Mutating an antibody Fv against the FAD assembly factor SdhE

Target, SdhE from Thiomicrorhabdus: MNDMESQQSFEIWKKQMRFAAKRGNLETELLLVKFINQLQFYPQEDRQHLQQLLAQSDQDLFCWLLQASEHVDPACDDSIPAQFRSLIQQIKTVYLS

Starting Fv: VH: EVQLVESGGGLVQPGGSLRLSCAASEFTISLNLMSWVRQAPGKGLEWVSVISIVGSTKYADSVKGRFTISRDNSKNTLYLQMNSLRAEDTGVYYCARFGSSESHYWGQGTLVTVSS VL: DIQMTQSPSSLSASVGDRVTITCQASQDVLDYLNWYQQKPGKAPKLLIFDATNLVTGVPSRFSASGSGTDFTFTISSLQPEDIATYYCHQFLKLPFTFGQGTRLEIK

Folding the sequences together gives this model.
């Protein structure tokens, strides 16, 4: 597979992930889309992990990404599955500000 | 129906202050990304400020350090505190909710006139 | 900041004409672009969301196409009530910037 075809495959995967990121809440969606857009290289294991996160319920993602903090909703913070904690933090770090 | 109603506009001298309010009905301000957009007479729309669901704020360069966006969740109301007003701040100020799909809503606007 | 450039800045056309307005983004905005109609003394009214989708209740003579950086808004048969200023608006990246507007008049 040449570099052009490999880059094309990665960009197709990113488009699929942006489609999977569409949500009823704009800020949840934009956080996910911004994270996906800035990816320049992503190992296969991490791709599968992100796909698993995007398959979680809209309510859970809203809770984990936008409501989870000691000052807003500590129950949302406590509810983040251990397997997603690092990924959620990475996404929040890239967000709007 | 979703409604946004701005108030607090008026005539003020340069260097003065005003506080704009935007009361929301049929949705919760704190669960949505909320924005202020302004329009000078005869001119285009200009983004002014945004407050995110997590409380993070951003401002247009032309208003940084002078304007403060905030919200009061108990009153379901968005605010824009405008200090050190200048003639170029004159315009109609709109409260807006930019959402997903069709869910983009605007208030009617409130006029701010900065003049001697 | 993402600059949004509309063309033309103003346009005069006859009832029944096809009207086309373009909007170019300085960076890729994907499909996060809306088209608004604004009449004097009124708030902007959403006509097209997410680059191509017609808002429920908006007449079918309005349409739009494009993605990425190049967007087109069309009125297939201009009506007298379409006199307004039209804006494109990107909402992918802060600040959520507007085009400078296109003033549409009837000859």
């Amino acid at each position: 597979m040449n570099d052009m075809e490999s880059q094309q495959s990665f960009e197709i995967w990113k488009k699929q992930m942006r489609f999977a990121a569409k949500r009823g809440n704009l800020e949840t969606e934009l956080l996910l889309v911004k994270f996906i857009n800035q990816l320049q290289f992503y190992p296969q294991e991490d791709r599968q992990h992100l796909q698993q996160l995007l398959a979680q319920s809209d309510q859970d993602l809203f809770c984990w990404l936008l409501q989870a903090s000691e000052h807003v909703d500590p129950a949302c913070d406590d509810s983040i599955p251990a397997q997603f904690r690092s990924l959620i933090q990475q996404i929040k770090t890239v967000y709007l500000s | 129906e979703v409604q946004l109603v701005e108030s607090g506009g008026g005539l003020v001298q340069p260097g003065g202050s005003l506080r704009l309010s935007c009361a929301a009905s049929e949705f919760t301000i704190s669960l949505n990304l909320m924005s202020w957009v302004r329009q000078a007479p005869g001119k285009g729309l200009e983004w002014v400020s945004v407050i995110s669901i997590v409380g993070s704020t951003k401002y247009a360069d032309s208003v940084k350090g002078r304007f403060t966006i905030s919200r009061d969740n108990s009153k379901n109301t968005l605010y824009l505190q405008m200090n050190s007003l200048r003639a170029e701040d004159t315009g109609v100020y709109y409260c807006a909710r930019f959402g997903s799909s069709e869910s983009h809503y605007w208030g009617q606007g409130t006029l701010v006139t900065v003049s001697s | 900041d993402i600059q949004m450039t509309q063309s033309p800045s103003s346009l005069s056309a006859s009832v029944g004409d096809r009207v086309t307005i373009t909007c170019q983004a300085s960076q890729d905005v994907l499909d996060y672009l809306n088209w608004y109609q604004q009449k004097p003394g009124k708030a902007p009214k959403l006509l097209i969301f997410d680059a191509t989708n017609l808002v429920t209740g908006v007449p079918s003579r309005f349409s739009a196409s494009g993605s990425g950086t190049d967007f087109t808004f069309t009125i297939s048969s201009l009506q007298p009530e379409d006199i307004a200023t039209y804006y494109c608006h990107q909402f992918l990246k802060l600040p959520f910037t507007f085009g400078q507007g296109t003033r549409l008049e009837i000859k």

The site centered on the SdhE loop from Lys22 to Asn25 and the helical residues after it. VH Leu31 and VH Ile53 hydrogen-bonded through their backbones to target Asn25 and Glu27, and together with VH Val54 covered target Phe62 and Leu66. VL Phe91 and VL Phe96 rested on target Leu26 and Leu30, while VL Asp31 paired with target Lys22 and VL Tyr32 hydrogen-bonded to target Glu29.

All the complexes were modeled, so structures and binding outcomes alike are predictions rather than measurements. Each design was built on, and compared with, the best design so far. Antibody residues are marked VH or VL and numbered sequentially along each chain.

1. With phenylalanine in place of VH Val54 and tyrosine in place of VH Phe98, predicted affinity was essentially unchanged. The ring at VH 54, in CDR-H2, kept the contact with target Leu66 and also reached Tyr95 and Leu96, while VH 98 still only grazed target Leu26. The extra hydrophobic contact brought no evident benefit, and neither mutation was kept.

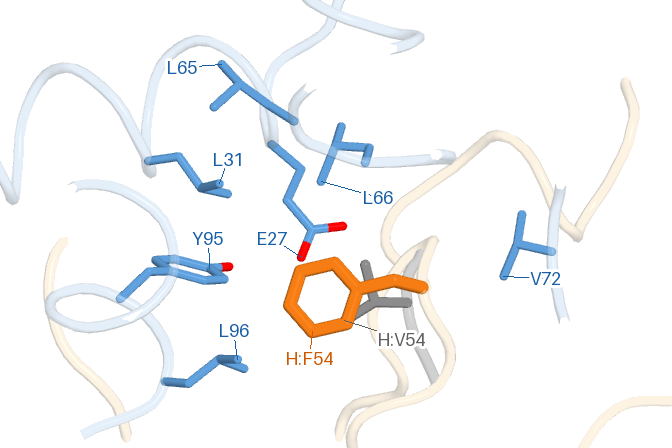
Phenylalanine in place of VH Val54 near target Leu66, Tyr95 and Leu96, with the old side chain gray, the new one orange and target residues blue. In every panel, a dashed line is a polar contact in that particular model; the text follows the consensus of the predictions, so the two can differ.

2. Alanine in place of VH Ser56, together with valine in place of VL Leu94, left predicted affinity about level. Neither position held a steady contact with SdhE before or after, which probably explains the indifference. The starting design remained the best so far.

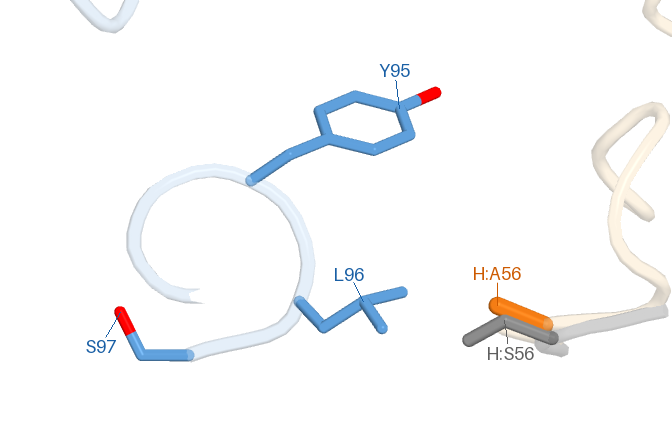
Alanine in place of VH Ser56, with target Tyr95, Leu96 and Ser97.

3. Asparagine in place of VH Ile53 decreased predicted affinity. It retained the backbone hydrogen bond to target Glu27 and the contact with Phe62, and found a hydrogen bond to Gln67, but no longer packed against Glu27 or Leu66. A polar amide was apparently a poor substitute for a branched hydrocarbon on this patch, and isoleucine stayed.

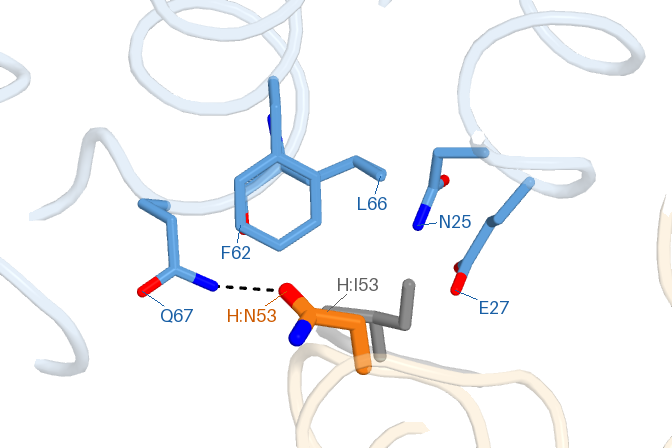
Asparagine in place of VH Ile53, among target Glu27, Phe62, Leu66 and Gln67.

4. Tyrosine in place of VH Ser30 and asparagine in place of VH Leu31 increased predicted affinity. In CDR-H1, the serine had made no lasting contact, whereas the longer tyrosine lay against target Ala68. VH Asn31 did what leucine had done, bonding through its backbone to target Asn25 and touching Phe62. The added ring contact was a plausible cause, although this design alone could not separate the mutations. Both were carried forward.

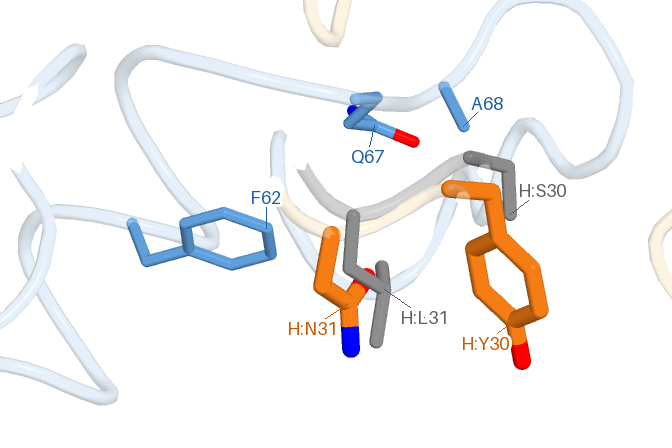
Tyrosine in place of VH Ser30 and asparagine in place of VH Leu31, beside target Phe62, Gln67 and Ala68.

5. For tyrosine in place of VH Phe98 plus valine in place of VH Gly99, predicted affinity fell. In CDR-H3, the tyrosine settled onto target Leu26, which the valine, like glycine, merely brushed. VH Ser100 gained contacts with target Gly24, Leu26 and Glu29, but VL Phe96 left target Leu30 and VH Arg71 left target Glu70. The loop may have shifted at the expense of packing elsewhere, and the pair was dropped.

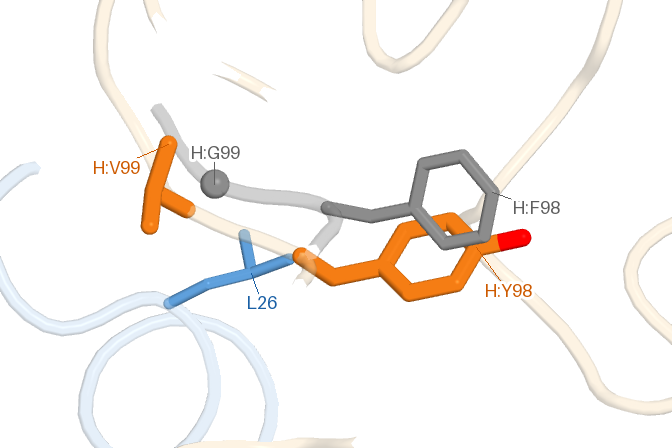
Tyrosine in place of VH Phe98 and valine in place of VH Gly99, with target Leu26.

6. Isoleucine in place of VH Gly99, on its own, lowered predicted affinity. A backbone-to-backbone hydrogen bond formed with target Leu26, but the bonds from VH Asn31 to target Asn25 and from VH Ser100 to the backbone of target Arg23 disappeared. Glycine takes little room and permits unusual backbone angles, and either property could have helped seat CDR-H3. It was retained.

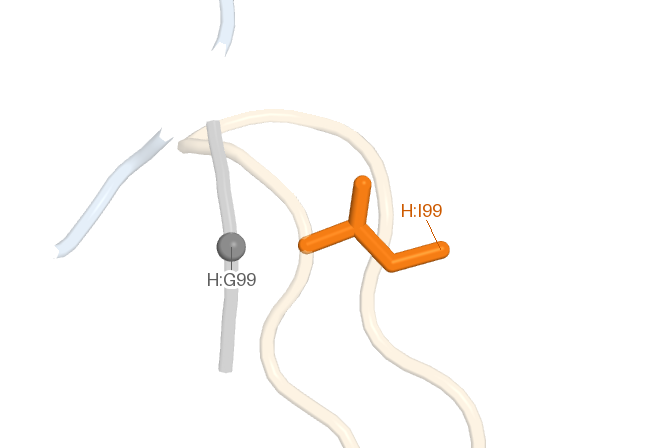
Isoleucine in place of VH Gly99, with the old binder laid onto the new pose and no target residue close enough to draw.

7. Histidine in place of VH Gly99 and serine in place of VL Asp50 gave a decrease in predicted affinity. The histidine lay against target Gly24 and hydrogen-bonded to its backbone, and VH Ser100 gained a bond to target Glu29. VL 50 went from no steady contact to a faint one with target Lys22. These gains did not explain the result; losing glycine or removing a negative charge near the lysine might have contributed. Neither mutation was kept.

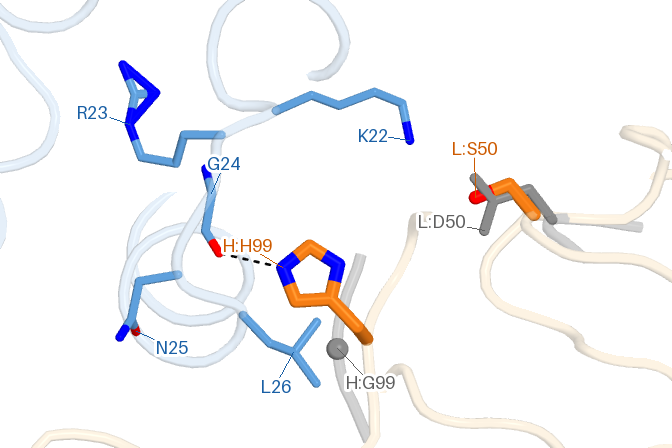
Histidine in place of VH Gly99 and serine in place of VL Asp50, along the target stretch from Lys22 to Leu26.

8. With leucine in place of VH Gly99, predicted affinity decreased sharply. The leucine only skimmed target Gly24 and Leu26, and VH Ser100 lost its hydrogen bond to the target Arg23 backbone. That hardly accounted for so large a drop, but every replacement tried here had fared worse, suggesting a need for glycine's size or flexibility. Glycine stayed.

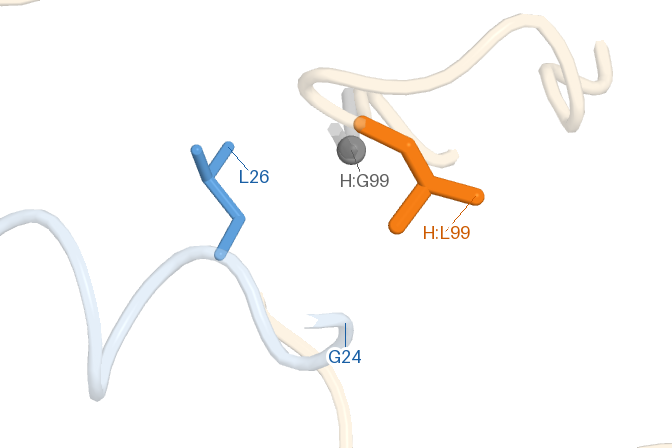
Leucine in place of VH Gly99, next to target Gly24 and Leu26.

9. Predicted affinity went down with arginine in place of VH Asn32 and tyrosine in place of VL Phe96. The asparagine had scarcely reached target Asn25, while arginine formed a salt bridge with target Glu27. VH Leu33 gained a backbone bond to Glu27, but VH Asn31 and VH Ile53 lost theirs to target Asn25 and Glu27, and VH Val54 moved from target Leu66 to Tyr95. The VL tyrosine also loosened the contact with target Leu30. The new charge pair seemingly could not offset these disruptions, and both mutations were discarded.

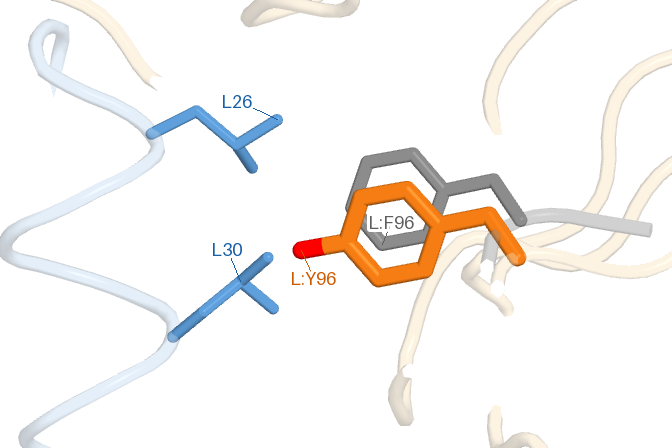
Tyrosine in place of VL Phe96, with target Leu26 and Leu30.

10. Tryptophan in place of VL Phe91 caused a large decrease in predicted affinity. Phenylalanine in this CDR-L3 position had rested on target Leu26, but with tryptophan the complex could not be modeled reliably. The bigger ring may not have fitted, though the uncertain structure could not establish that. Phenylalanine was retained.

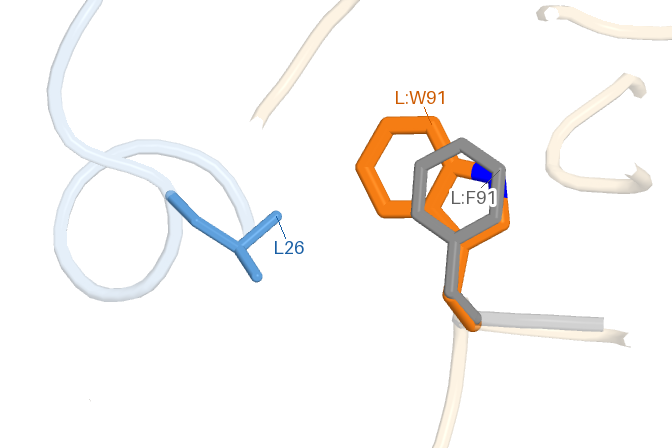
Tryptophan in place of VL Phe91, with target Leu26.

11. Valine in place of VL Leu33 made no real difference to predicted affinity. This CDR-L1 position had no steady target contact with either side chain, so the conservative mutation probably left the interface alone. It was not carried forward.

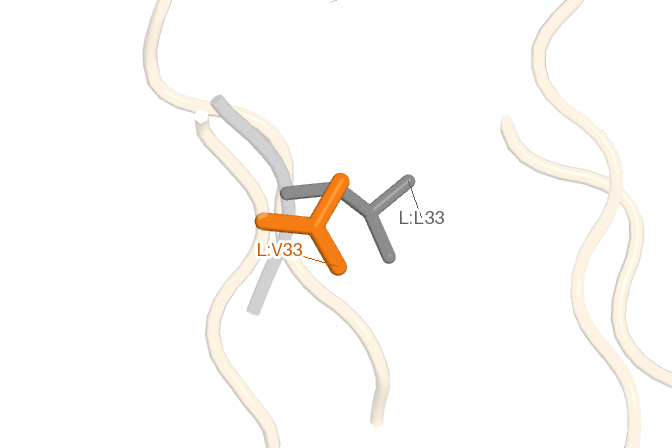
Valine in place of VL Leu33, with no target residue near enough to draw.

12. When leucine went back in place of VH Asn31, predicted affinity held steady. The backbone bond to target Asn25 and the contact with Phe62 persisted, while VH Tyr30 gained a hydrogen bond to target His71 and VH Ile53 reached target Ala68. This reversal suggested that VH Tyr30 had supplied the gain in design 4. The best design so far kept asparagine.

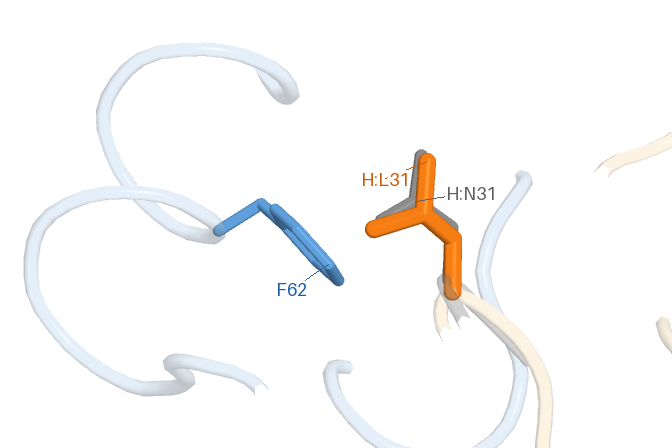
Leucine in place of VH Asn31, against target Phe62.

13. Asparagine in place of VH Ser100 left predicted affinity much as it was. Like serine, it hydrogen-bonded to the backbone of target Arg23, and it added contact with Gly24, while VH Arg71 lost touch with target Glu70. Either small polar side chain seemed able to serve this loop, and serine stayed.

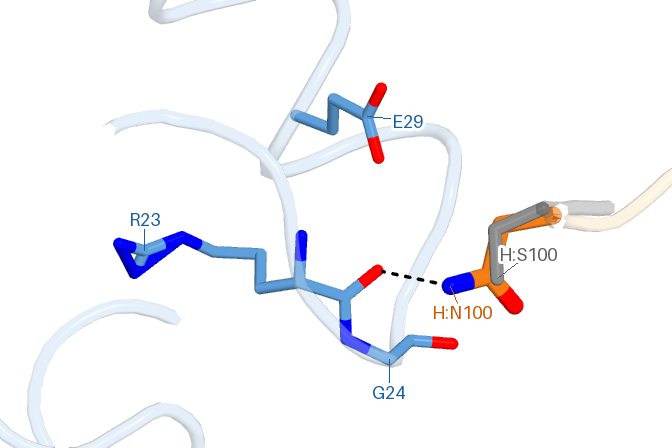
Asparagine in place of VH Ser100, near target Arg23, Gly24 and Glu29.

14. With arginine in place of VH Val54, predicted affinity rose. Valine had simply touched target Leu66. Arginine kept that contact, reached target Leu31, made a backbone hydrogen bond to target Glu27, and bonded to the backbone of target Lys92 and Val94. Elsewhere, VL Leu94 met target Leu96 and VH Ser100 met target Gly24, while VH Arg71 left target Glu70. Arginine's hydrocarbon stem can lie against leucines while its tip donates hydrogen bonds to carbonyls, which phenylalanine in design 1 could not have done. That combination probably explained the gain, and this became the best design so far.

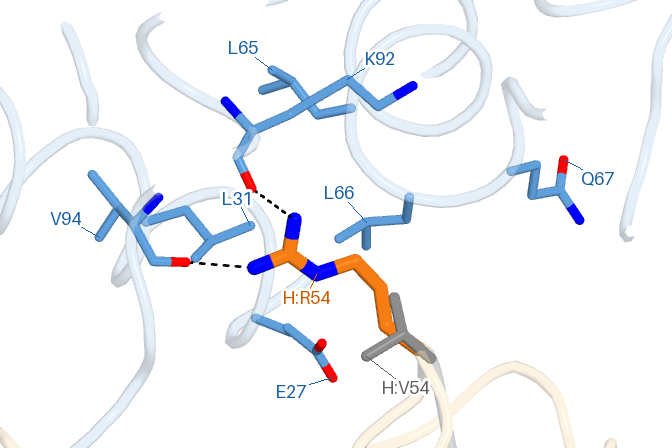
Arginine in place of VH Val54, among target Glu27, Leu31, Leu66, Lys92 and Val94.

15. Tyrosine in place of VH Ser52 reduced predicted affinity. The ring pressed against target Glu27, which serine had only grazed, and VH Tyr30 picked up target His71. However, VH Arg54 lost its contact with target Leu31 and its bonds to the Lys92 and Val94 backbone. The added bulk likely displaced the arginine, so serine remained.

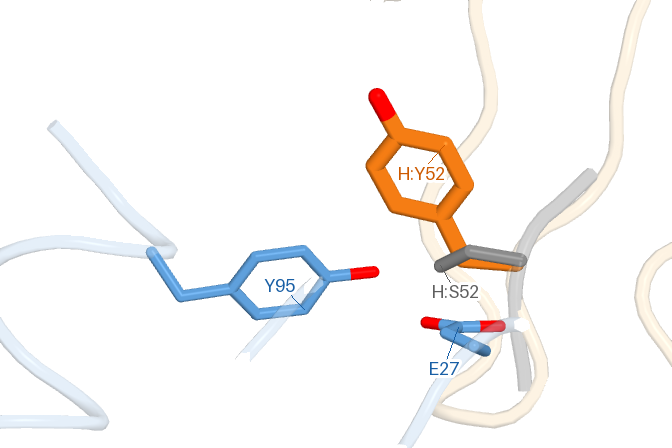
Tyrosine in place of VH Ser52, beside target Glu27 and Tyr95.

16. Valine in place of VH Ile53 and glutamate in place of VL Lys93 produced no clear change in predicted affinity. Valine preserved the backbone bond to target Glu27 and the packing against Glu27, Phe62 and Leu66. VL 93 traded contact with target Ser97 for a salt bridge to target Lys34, and VH Tyr30 touched target His71. Exposed salt bridges often add little because they compete with water, which may have applied here. Neither mutation was adopted.

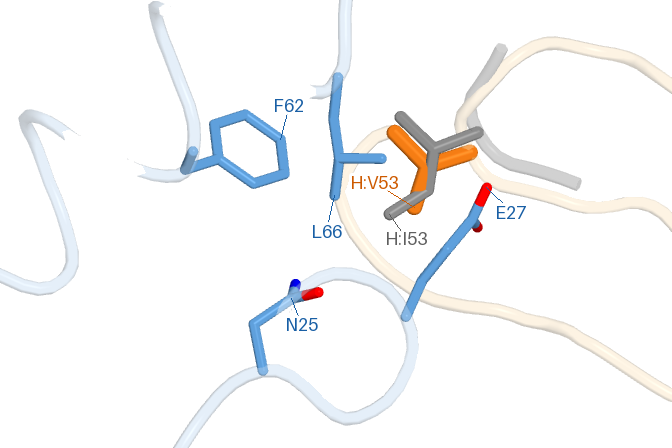
Valine in place of VH Ile53, with target Asn25, Glu27, Phe62 and Leu66.

17. With valine in place of VH Ile53 and leucine in place of VL Phe91, predicted affinity stayed about the same. Valine again reproduced isoleucine's contacts. The leucine only brushed target Leu26 and Leu30, but VL Phe96 took up contact with Leu26 and VL Asp50 paired with target Lys22. VH Ser100 exchanged its bond to the target Gly24 backbone for one to Glu29. Neighbors may have compensated for the smaller side chain, and the pair was not kept.

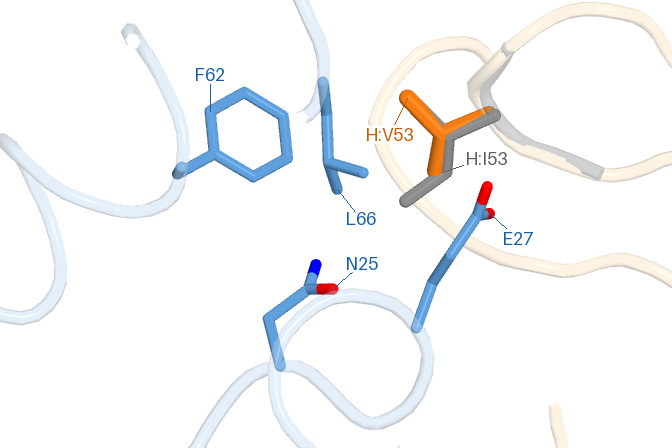
Valine in place of VH Ile53, shown with target Glu27, Phe62 and Leu66.

The best design overall was design 14, carrying VH Tyr30, VH Asn31 and VH Arg54. Its predicted affinity was higher than that of the starting Fv, and its interface was modeled with moderate confidence.

Final Fv: VH: EVQLVESGGGLVQPGGSLRLSCAASEFTIYNNLMSWVRQAPGKGLEWVSVISIRGSTKYADSVKGRFTISRDNSKNTLYLQMNSLRAEDTGVYYCARFGSSESHYWGQGTLVTVSS VL: DIQMTQSPSSLSASVGDRVTITCQASQDVLDYLNWYQQKPGKAPKLLIFDATNLVTGVPSRFSASGSGTDFTFTISSLQPEDIATYYCHQFLKLPFTFGQGTRLEIK

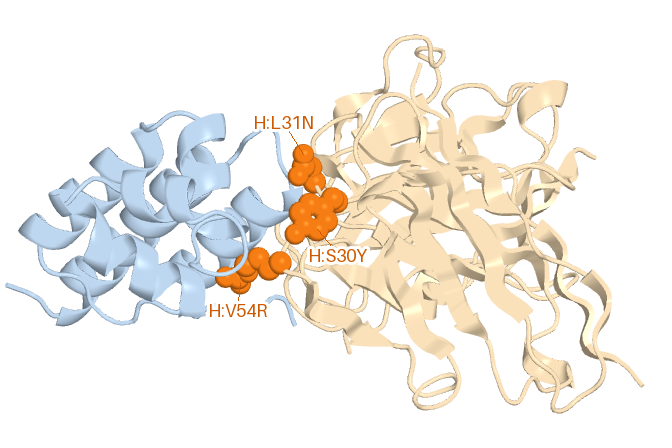
The whole final complex, with SdhE pale blue, the Fv pale orange and side chains that differ from the start as orange spheres.

Against SdhE, the predictions favored a branched hydrophobic residue at VH 53 over target Phe62 and Leu66, and arginine at VH 54 reaching the backbone of target Lys92 and Val94. They also appeared to favor tyrosine at VH 30, although its contacts varied and it was not a steady part of the final interface. VH 31 accepted leucine or asparagine, and VH 100 accepted serine or asparagine facing the target Arg23 backbone. VL Phe91 and VL Phe96 covered target Leu26 and Leu30, with leucine apparently tolerated at VL 91. VL Asp31 and VL Tyr32 held target Lys22 and Glu29 but were never varied.

The predictions argued against replacing VH Gly99, and against asparagine at VH 53, tyrosine at VH 52 and tryptophan at VL 91. New contacts generally did not raise predicted affinity when they came at the cost of existing hydrogen bonds or hydrophobic packing.